Recognition of a Fis family transcriptional regulator by a minibinder

The surface covered by the binder ran from one helix of the target, through a loop bearing valine, phenylalanine and proline, and along another helix rich in nonpolar side chains. Polar and charged groups lay among these oily patches. The target was a Fis family transcriptional regulator from Cyanophyceae, possibly a single domain of it, and the binder was a 69-residue protein that met it with three helices and a connecting loop.

Target sequence: MSPSSQFEVKFTLAIHNLPEASKQEAEAKAKEAYVMTLLRQGSISTGKAASLLEISRLEILSLMGQYNISVFPEQTQEELAQEVAETLQVLETYNP

Starting binder sequence: SLLKFLIALFRQALRDGESKEESKEIVKVAFKNQVKNSKDISKEQTEKVLKKLDKVLEDLDDDEDEDDD

Structure prediction before any mutation:
């Protein structure tokens, strides 16, 4: 399968004698931030973000929590509290 | 509504090939993330939603159905 839709992201930094572990950690965080930025913009889906970072669906949701990126429609905190209360009301009256 | 959205997340996770248990966890994590910074939603409310949601999702899964548009 051809990866014809791939592209590279590069930065050139003039830093000398950086330990390899430091470079690897920084590169991983840079890739994470890049992908999470695309996700925040709505440019890619959560599933695609997880695939790009090579992590599970649960792991991408954990990262979204860290970046304050919601899978839910935009809403105020008061609207959210109202929705939670309504959800509880519905759940309490639901008879399985 | 929030509940309908949570159920949609569950069904989408199943369609993406996640197990039932992973799909339930995905929905619970998504809800916890959404409410974690709220001062208006207590820990008790959060736990109550999670507990009842777990049961609702468990009951839904055996059938798949769905073609709701």
């Amino acid at each position: 399968m051809s990866p014809s839709s791939q592209f590279e992201v590069k930065f050139t930094l003039a830093i000398h004698n950086l330990p390899e572990a430091s470079k690897q950690e920084a590169e991983a965080k840079a890739k994470e931030a890049y992908v999470m930025t695309l996700l925040r913009q709505g440019s890619i889906s959560t599933g695609k973000a997880a695939s790009l970072l090579e992590i599970s669906r649960l792991e991408i949701l954990s990262l979204m929590g860290q970046y304050n990126i919601s899978v839910f429609p935009e809403q105020t905190q008061e609207e959210l509290a109202q929705e939670v209360a309504e959800t509880l009301q519905v759940l309490e009256t639901y008879n399985p | 509504s929030l509940l309908k959205f949570l159920i949609a997340l569950f069904r989408q996770a199943l369609r993406d090939g996640e197990s039932k248990e992973e799909s339930k966890e995905i929905v619970k994590v998504a809800f916890k993330n959404q409410v974690k910074n709220s001062k208006d939603i207590s820990k008790e409310q959060t736990e109550k939603v999670l507990k009842k949601l777990d049961k609702v999702l468990e009951d839904l899964d055996d059938d798949e159905d769905e073609d709701d548009d």

All structures and outcomes here were predicted rather than measured, and real binding may differ. Each variant was made by changing the binder in the best design so far, initially the starting design.

The first variant had valine in place of Ile41, a loop residue that lay against the target's Leu80, Ala81 and Val84. Taken alone, this change was predicted to leave binding about as tight as before. Valine kept Ala81 and Val84 but no longer reached Leu80, suggesting that this one contact was dispensable. Isoleucine was retained.

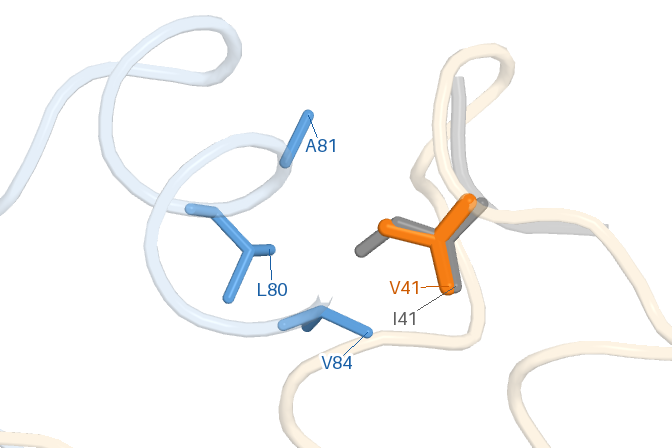
Valine in place of Ile41 beside the target's Leu80, Ala81 and Val84, with the old side chain gray, the new one orange and target residues blue. The close-ups each come from a single predicted structure, whose polar contacts are dashed; the text counts only contacts that most of the models share.

Next came tyrosine in place of Gln34, in the second helix. The glutamine had hydrogen-bonded to the target's Ser70 and Gln75 while resting on Phe72 and Leu80. The modelled interface was far less stable. Tyrosine kept the nonpolar contacts but traded both hydrogen bonds for one to the backbone of the target's Pro73, and the binder's Phe5 lost the target's Val71. The bulky ring probably could not reproduce glutamine's polar fit.

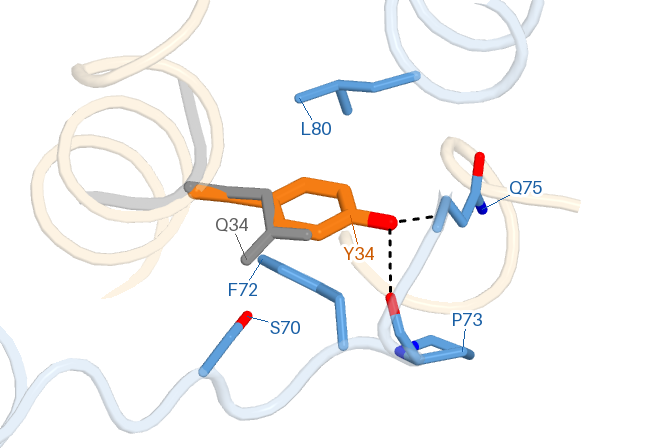
Tyrosine in place of Gln34, with the target's Ser70, Phe72, Pro73, Gln75 and Leu80.

Valine in place of Leu9 was paired with glutamate in place of Gln34. Leu9, in the first helix, had only grazed the target's Val71 and Phe72, near the glutamine's partners Ser70 and Gln75. With these changes, predicted binding weakened greatly. Val9 made no lasting contact, while Glu34 kept all of glutamine's partners. A partly buried charge may have been costly, or the smaller valine may have left a gap, but the two effects could not be separated.

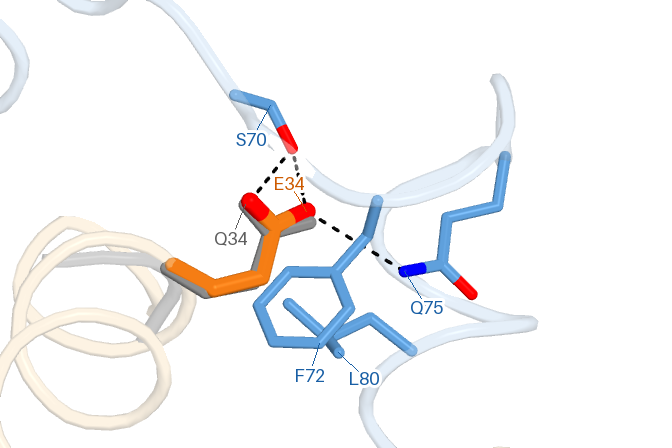
Glutamate in place of Gln34, with the target's Ser70, Phe72, Gln75 and Leu80.

Another variant had lysine in place of Asn33, a second-helix residue hydrogen-bonded to the backbone of the target's Leu61, and tyrosine in place of Lys55, which touched the target's Pro96 from the third helix. Computed affinity declined sharply. Lys33 leaned on Leu61 without the hydrogen bond, and Tyr55 found no consistent partner. The binder's Ile26 also lost Leu61, and its Lys36 lost a bond to the target's Gly65 backbone, so the second helix may have loosened.

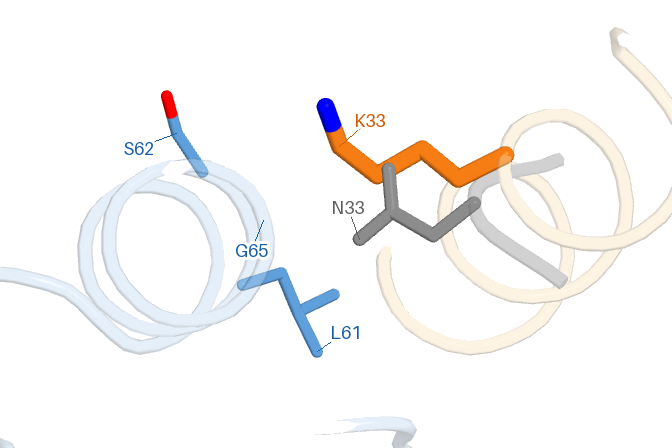
Lysine in place of Asn33, with the target's Leu61, Ser62 and Gly65.

Methionine was then put in place of Phe31, which met the target's Val84 from the second helix. On its own, this change was expected to give looser binding than the best design so far. Methionine still touched Val84, so the contacts did not explain the result. The rigid ring may have filled the space better than a flexible chain.

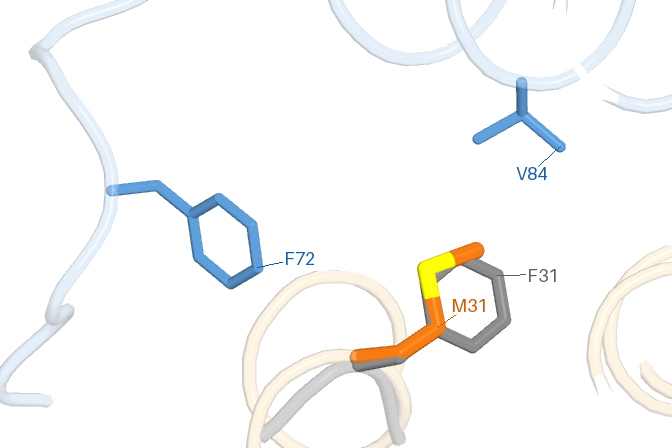
Methionine in place of Phe31, with the target's Phe72 and Val84.

The same helix received glutamine in place of Glu25 and valine in place of Ala30, where the old residues had touched the target's Leu58 and Phe72, respectively. The resulting interface was predicted to be less stable. Gln25 stayed on Leu58, but Val30 met the target's Leu61 instead of Phe72, and the binder's Phe5 and Leu6 lost the target's Pro73 and Phe72, respectively. Added bulk may have nudged the first helix away, although neither change was tested alone.

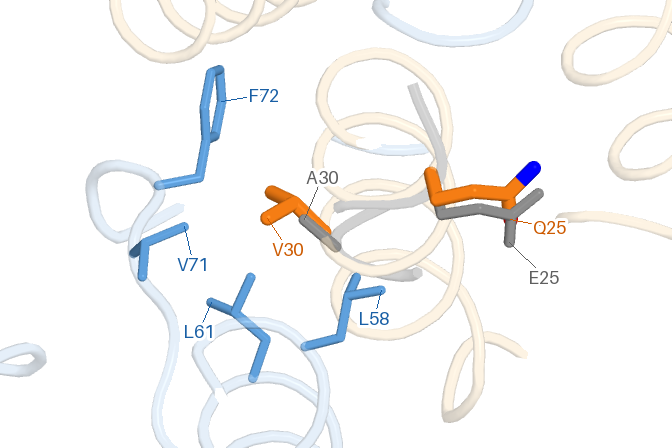
Valine in place of Ala30 and glutamine in place of Glu25, with the target's Leu58, Leu61, Val71 and Phe72.

Leucine in place of Ile41 moved the branch point of the side chain that covered the target's Leu80, Ala81 and Val84. With this change, binding weakened in the model. All three contacts survived, leaving the cause unclear. Since valine had been tolerated, the position may have preferred branching next to the backbone, which valine and isoleucine share.

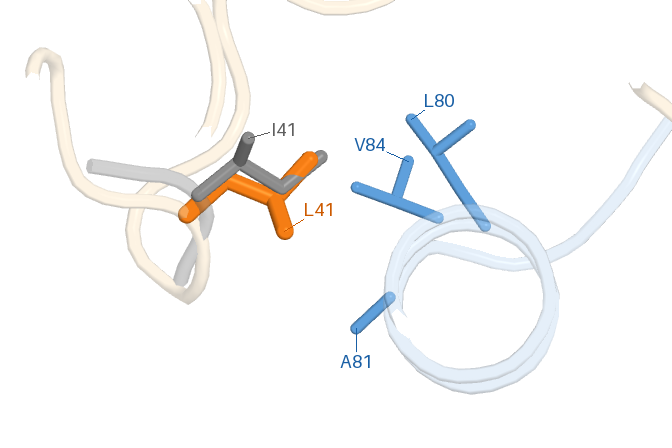
Leucine in place of Ile41, with the target's Leu80, Ala81 and Val84.

Leucine in place of Phe5 came with threonine in place of Lys36. From the first helix, Phe5 had spanned the target's Val71, Phe72 and Pro73, while Lys36, in the second, had touched the target's Gly65 and bonded to its backbone. In silico, affinity declined relative to the best design so far. Leu5 missed Val71, and Thr36 had no persistent hold on the target. Either replacement may simply have been too short.

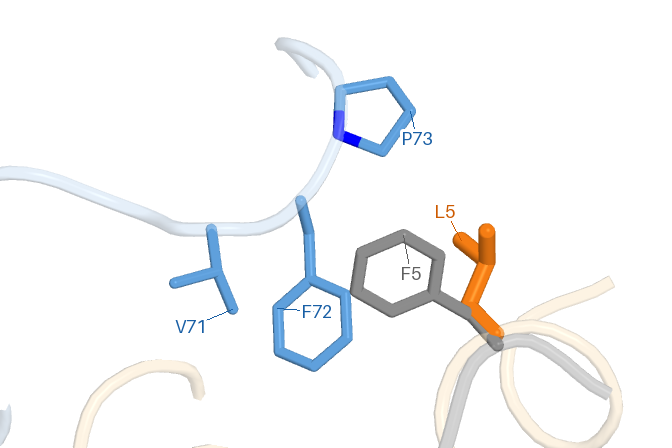
Leucine in place of Phe5, with the target's Val71, Phe72 and Pro73.

The next variant had glutamate in place of Asp40, a loop residue that skimmed the target's Ala81, and tyrosine in place of Val49, which met the target's Leu88 from the third helix. Taken together, these changes were predicted to make binding much less tight. Glu40 reached the target's Ala81 and Val84, and Tyr49 lay against its Leu88, Leu91 and Glu92, hydrogen-bonding to the last. However, the binder shifted, and although its second helix gained contacts, its Leu3, Phe5 and Leu6 each lost a partner. The gains apparently came at the expense of the first helix's fit.

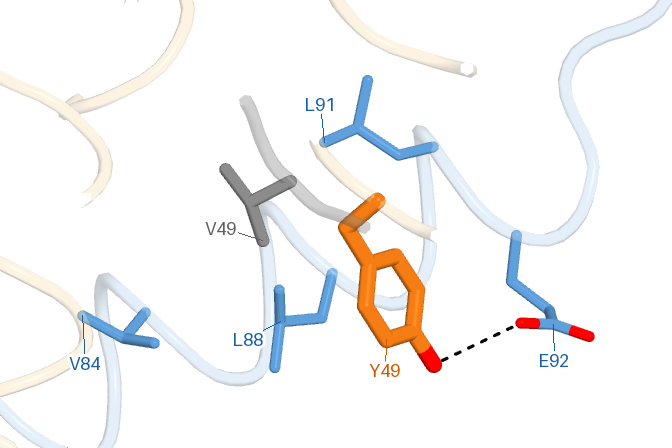
Tyrosine in place of Val49, with the target's Val84, Leu88, Leu91 and Glu92.

Still on the starting design, methionine was put in place of Ile26, a second-helix residue lying against the target's Arg57, Leu58 and Leu61. The modelled interface was more stable, and this variant became the best design so far. Methionine had the same partners, so no new contact accounted for the gain. Its unbranched chain may have settled more closely among them, and methionine also generally suits a helix better than isoleucine.

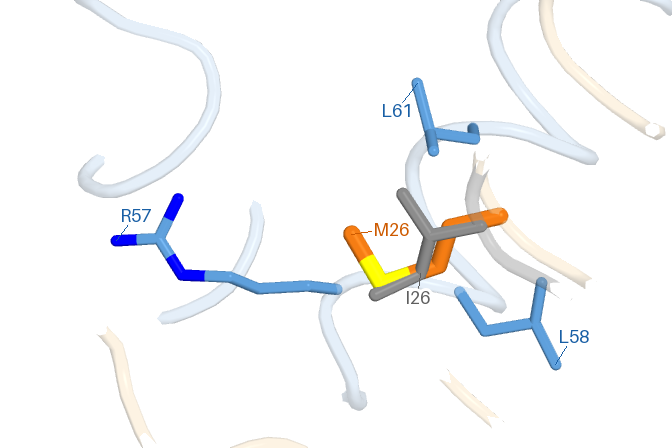
Methionine in place of Ile26, with the target's Arg57, Leu58 and Leu61.

With Met26 carried forward, alanine went in place of Ser38, a loop residue hydrogen-bonded to the target's Gln77. Predicted binding held roughly steady. Alanine only brushed the target's Gln77 and Leu80, while the binder's Val56 gained the target's Leu91 and the binder's Asp16 lost contact with the target's Arg57. The hydrogen bond was probably worth little, as is common where water can compete. Serine was retained.

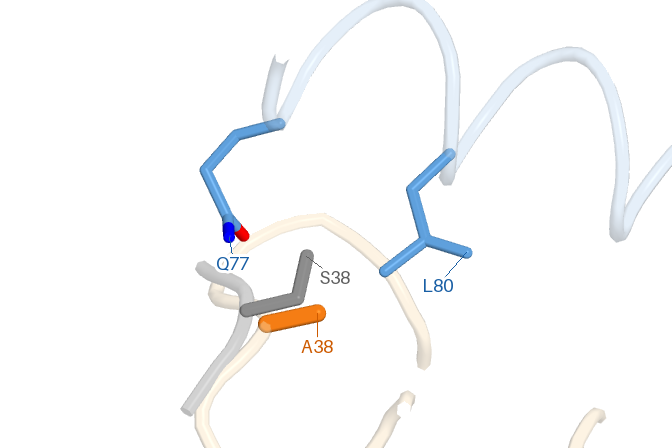
Alanine in place of Ser38, with the target's Gln77 and Leu80.

Alanine was also tried in place of Ile41, the loop residue facing the target's Leu80, Ala81 and Val84. Computed affinity fell below that of the best design so far. Ala41 kept Ala81 and Val84, and new contacts appeared at the binder's Lys36, Gln45 and Val49. Losing Leu80 was unlikely to be the whole explanation, because valine had lost it without penalty. Together, the valine, leucine and alanine variants suggested a need for nonpolar bulk branching close to the backbone.

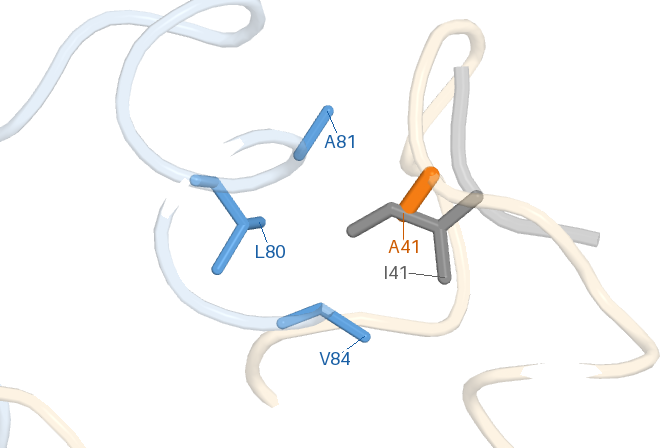
Alanine in place of Ile41, with the target's Leu80, Ala81 and Val84.

Methionine in place of Gln34 was combined with aspartate in place of Asn37. The glutamine had bridged the target's Ser70 and Gln75, while the loop asparagine had lightly touched the target's Asn68. This variant was expected to bind far less tightly. It could not be placed reliably on the target, so its contacts were unknown. Loss of glutamine's hydrogen bonds was a plausible cause, though the new charge at position 37 could also have contributed.

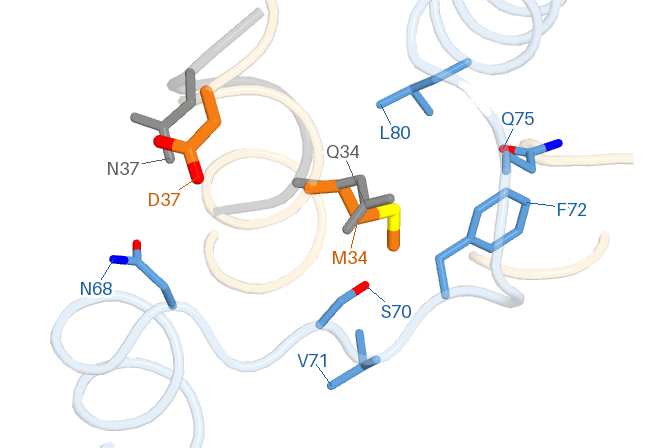
Methionine in place of Gln34 and aspartate in place of Asn37, with target residues including Asn68, Ser70, Phe72 and Gln75.

Glycine in place of Leu2 was accompanied by phenylalanine in place of Asp59. Leu2, in the first helix, had nestled among the target's Phe72, Glu83 and Val84, with a backbone hydrogen bond to Glu83. Asp59, in the third, had touched and hydrogen-bonded to the target's Tyr94. The predicted interface was much less stable, and no trustworthy bound arrangement emerged. Glycine removed a nonpolar side chain and may have frayed the helix, while phenylalanine could not supply aspartate's hydrogen bond. Either might have been responsible.

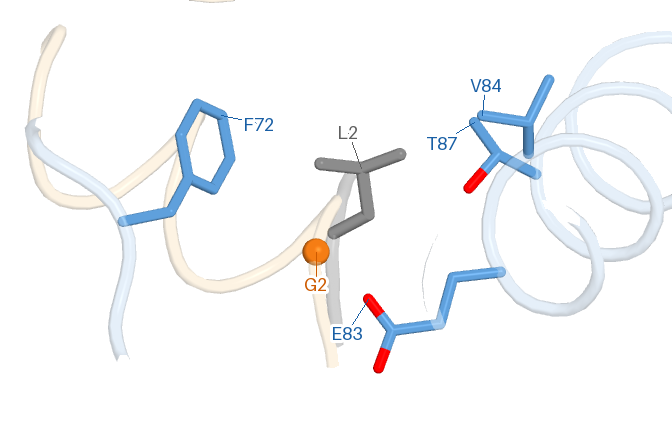
Glycine in place of Leu2, with the target's Phe72, Glu83, Val84 and Thr87.

Tyrosine was next put in place of Leu6, a first-helix residue resting on the target's Phe72. With this single change, computed binding weakened severely. The binder's position was too uncertain for contacts to be assigned. The space beside Phe72 probably could not accommodate a larger ring or satisfy its hydroxyl group.

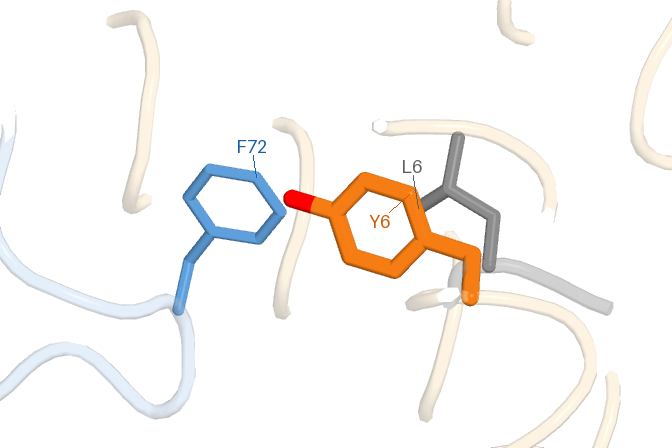
Tyrosine in place of Leu6, with the target's Phe72.

Another pairing put phenylalanine in place of Leu9 and leucine in place of Asp40. Both old residues had made only glancing contacts, Leu9 with the target's Val71 and Phe72, and Asp40 with its Gln77 and Ala81. In silico, affinity improved over the best design so far, and both changes were carried forward. Phe9 lay against the target's Leu61 and Val71, and Leu40 against its Gln77, Glu78 and Ala81, although the binder's Ala30 lost Phe72. Burying more nonpolar surface probably helped, but neither change could be credited separately.

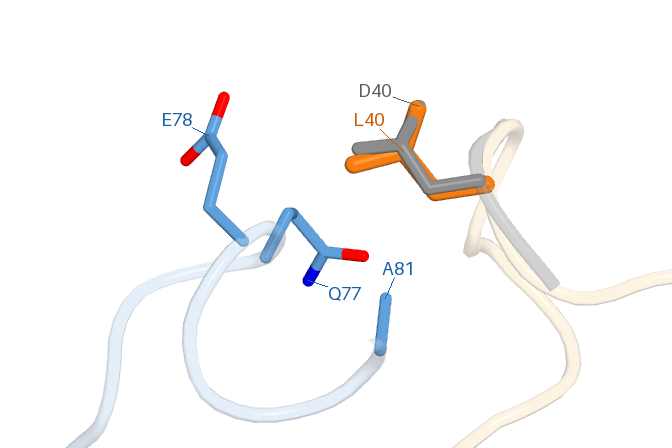
Leucine in place of Asp40, with the target's Gln77, Glu78 and Ala81.

On that design, alanine went in place of Asn33, which had hydrogen-bonded to the target's Leu61 backbone and rested on its Gly65. Taken alone, the change was predicted to loosen binding. Alanine scarcely reached Gly65. The binder's Glu18 also lost a salt bridge to the target's Arg57, and the binder's Asp59 lost its hydrogen bond to the target's Tyr94. As the earlier lysine variant had hinted, asparagine's bond to the backbone may have helped to seat the binder.

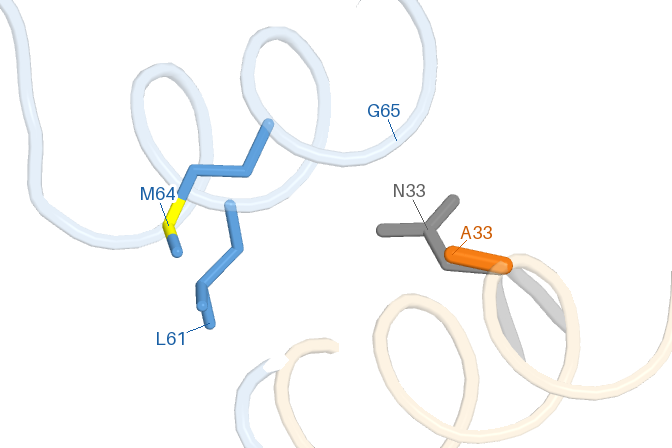
Alanine in place of Asn33, with the target's Leu61, Met64 and Gly65.

The best design overall had phenylalanine in place of Leu9, methionine in place of Ile26 and leucine in place of Asp40. It was predicted to bind better than the starting design, and its interface was modelled with confidence.

Final binder sequence: SLLKFLIAFFRQALRDGESKEESKEMVKVAFKNQVKNSKLISKEQTEKVLKKLDKVLEDLDDDEDEDDD

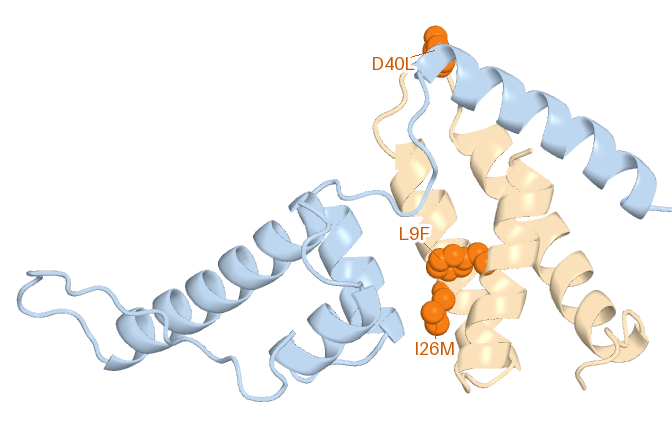
The final complex, with the target pale blue, the binder pale orange and the changed side chains Phe9, Met26 and Leu40 as orange spheres.

The predictions favored a close nonpolar cover for the target's loop from Val71 to Pro73, supplied by the binder's Leu2, Phe5, Leu6 and Phe9. They favored flexible methionine at binder position 26 against the target's Arg57, Leu58 and Leu61. Along the target's other helix, they preferred phenylalanine to methionine at binder position 31, isoleucine or valine at 41, and leucine at 40, though Leu40 was only tested together with Phe9. Among polar residues, they favored neutral amides at binder positions 33 and 34, one bonding to the target's Leu61 backbone and the other to its Ser70 and Gln75, whereas the hydroxyl of the binder's Ser38 appeared optional.

The predictions argued against tyrosine at binder position 6 or 34, alanine at 33, and leucine or alanine at 41. Less certainly, because the changes came in pairs, they discouraged added bulk at 30 or 49, smaller side chains at 2, 5, 9 or 36, and charge at 33 or 34. On the whole, they favored filling out loose contacts with nonpolar side chains while leaving the first helix seated and the central hydrogen bonds intact.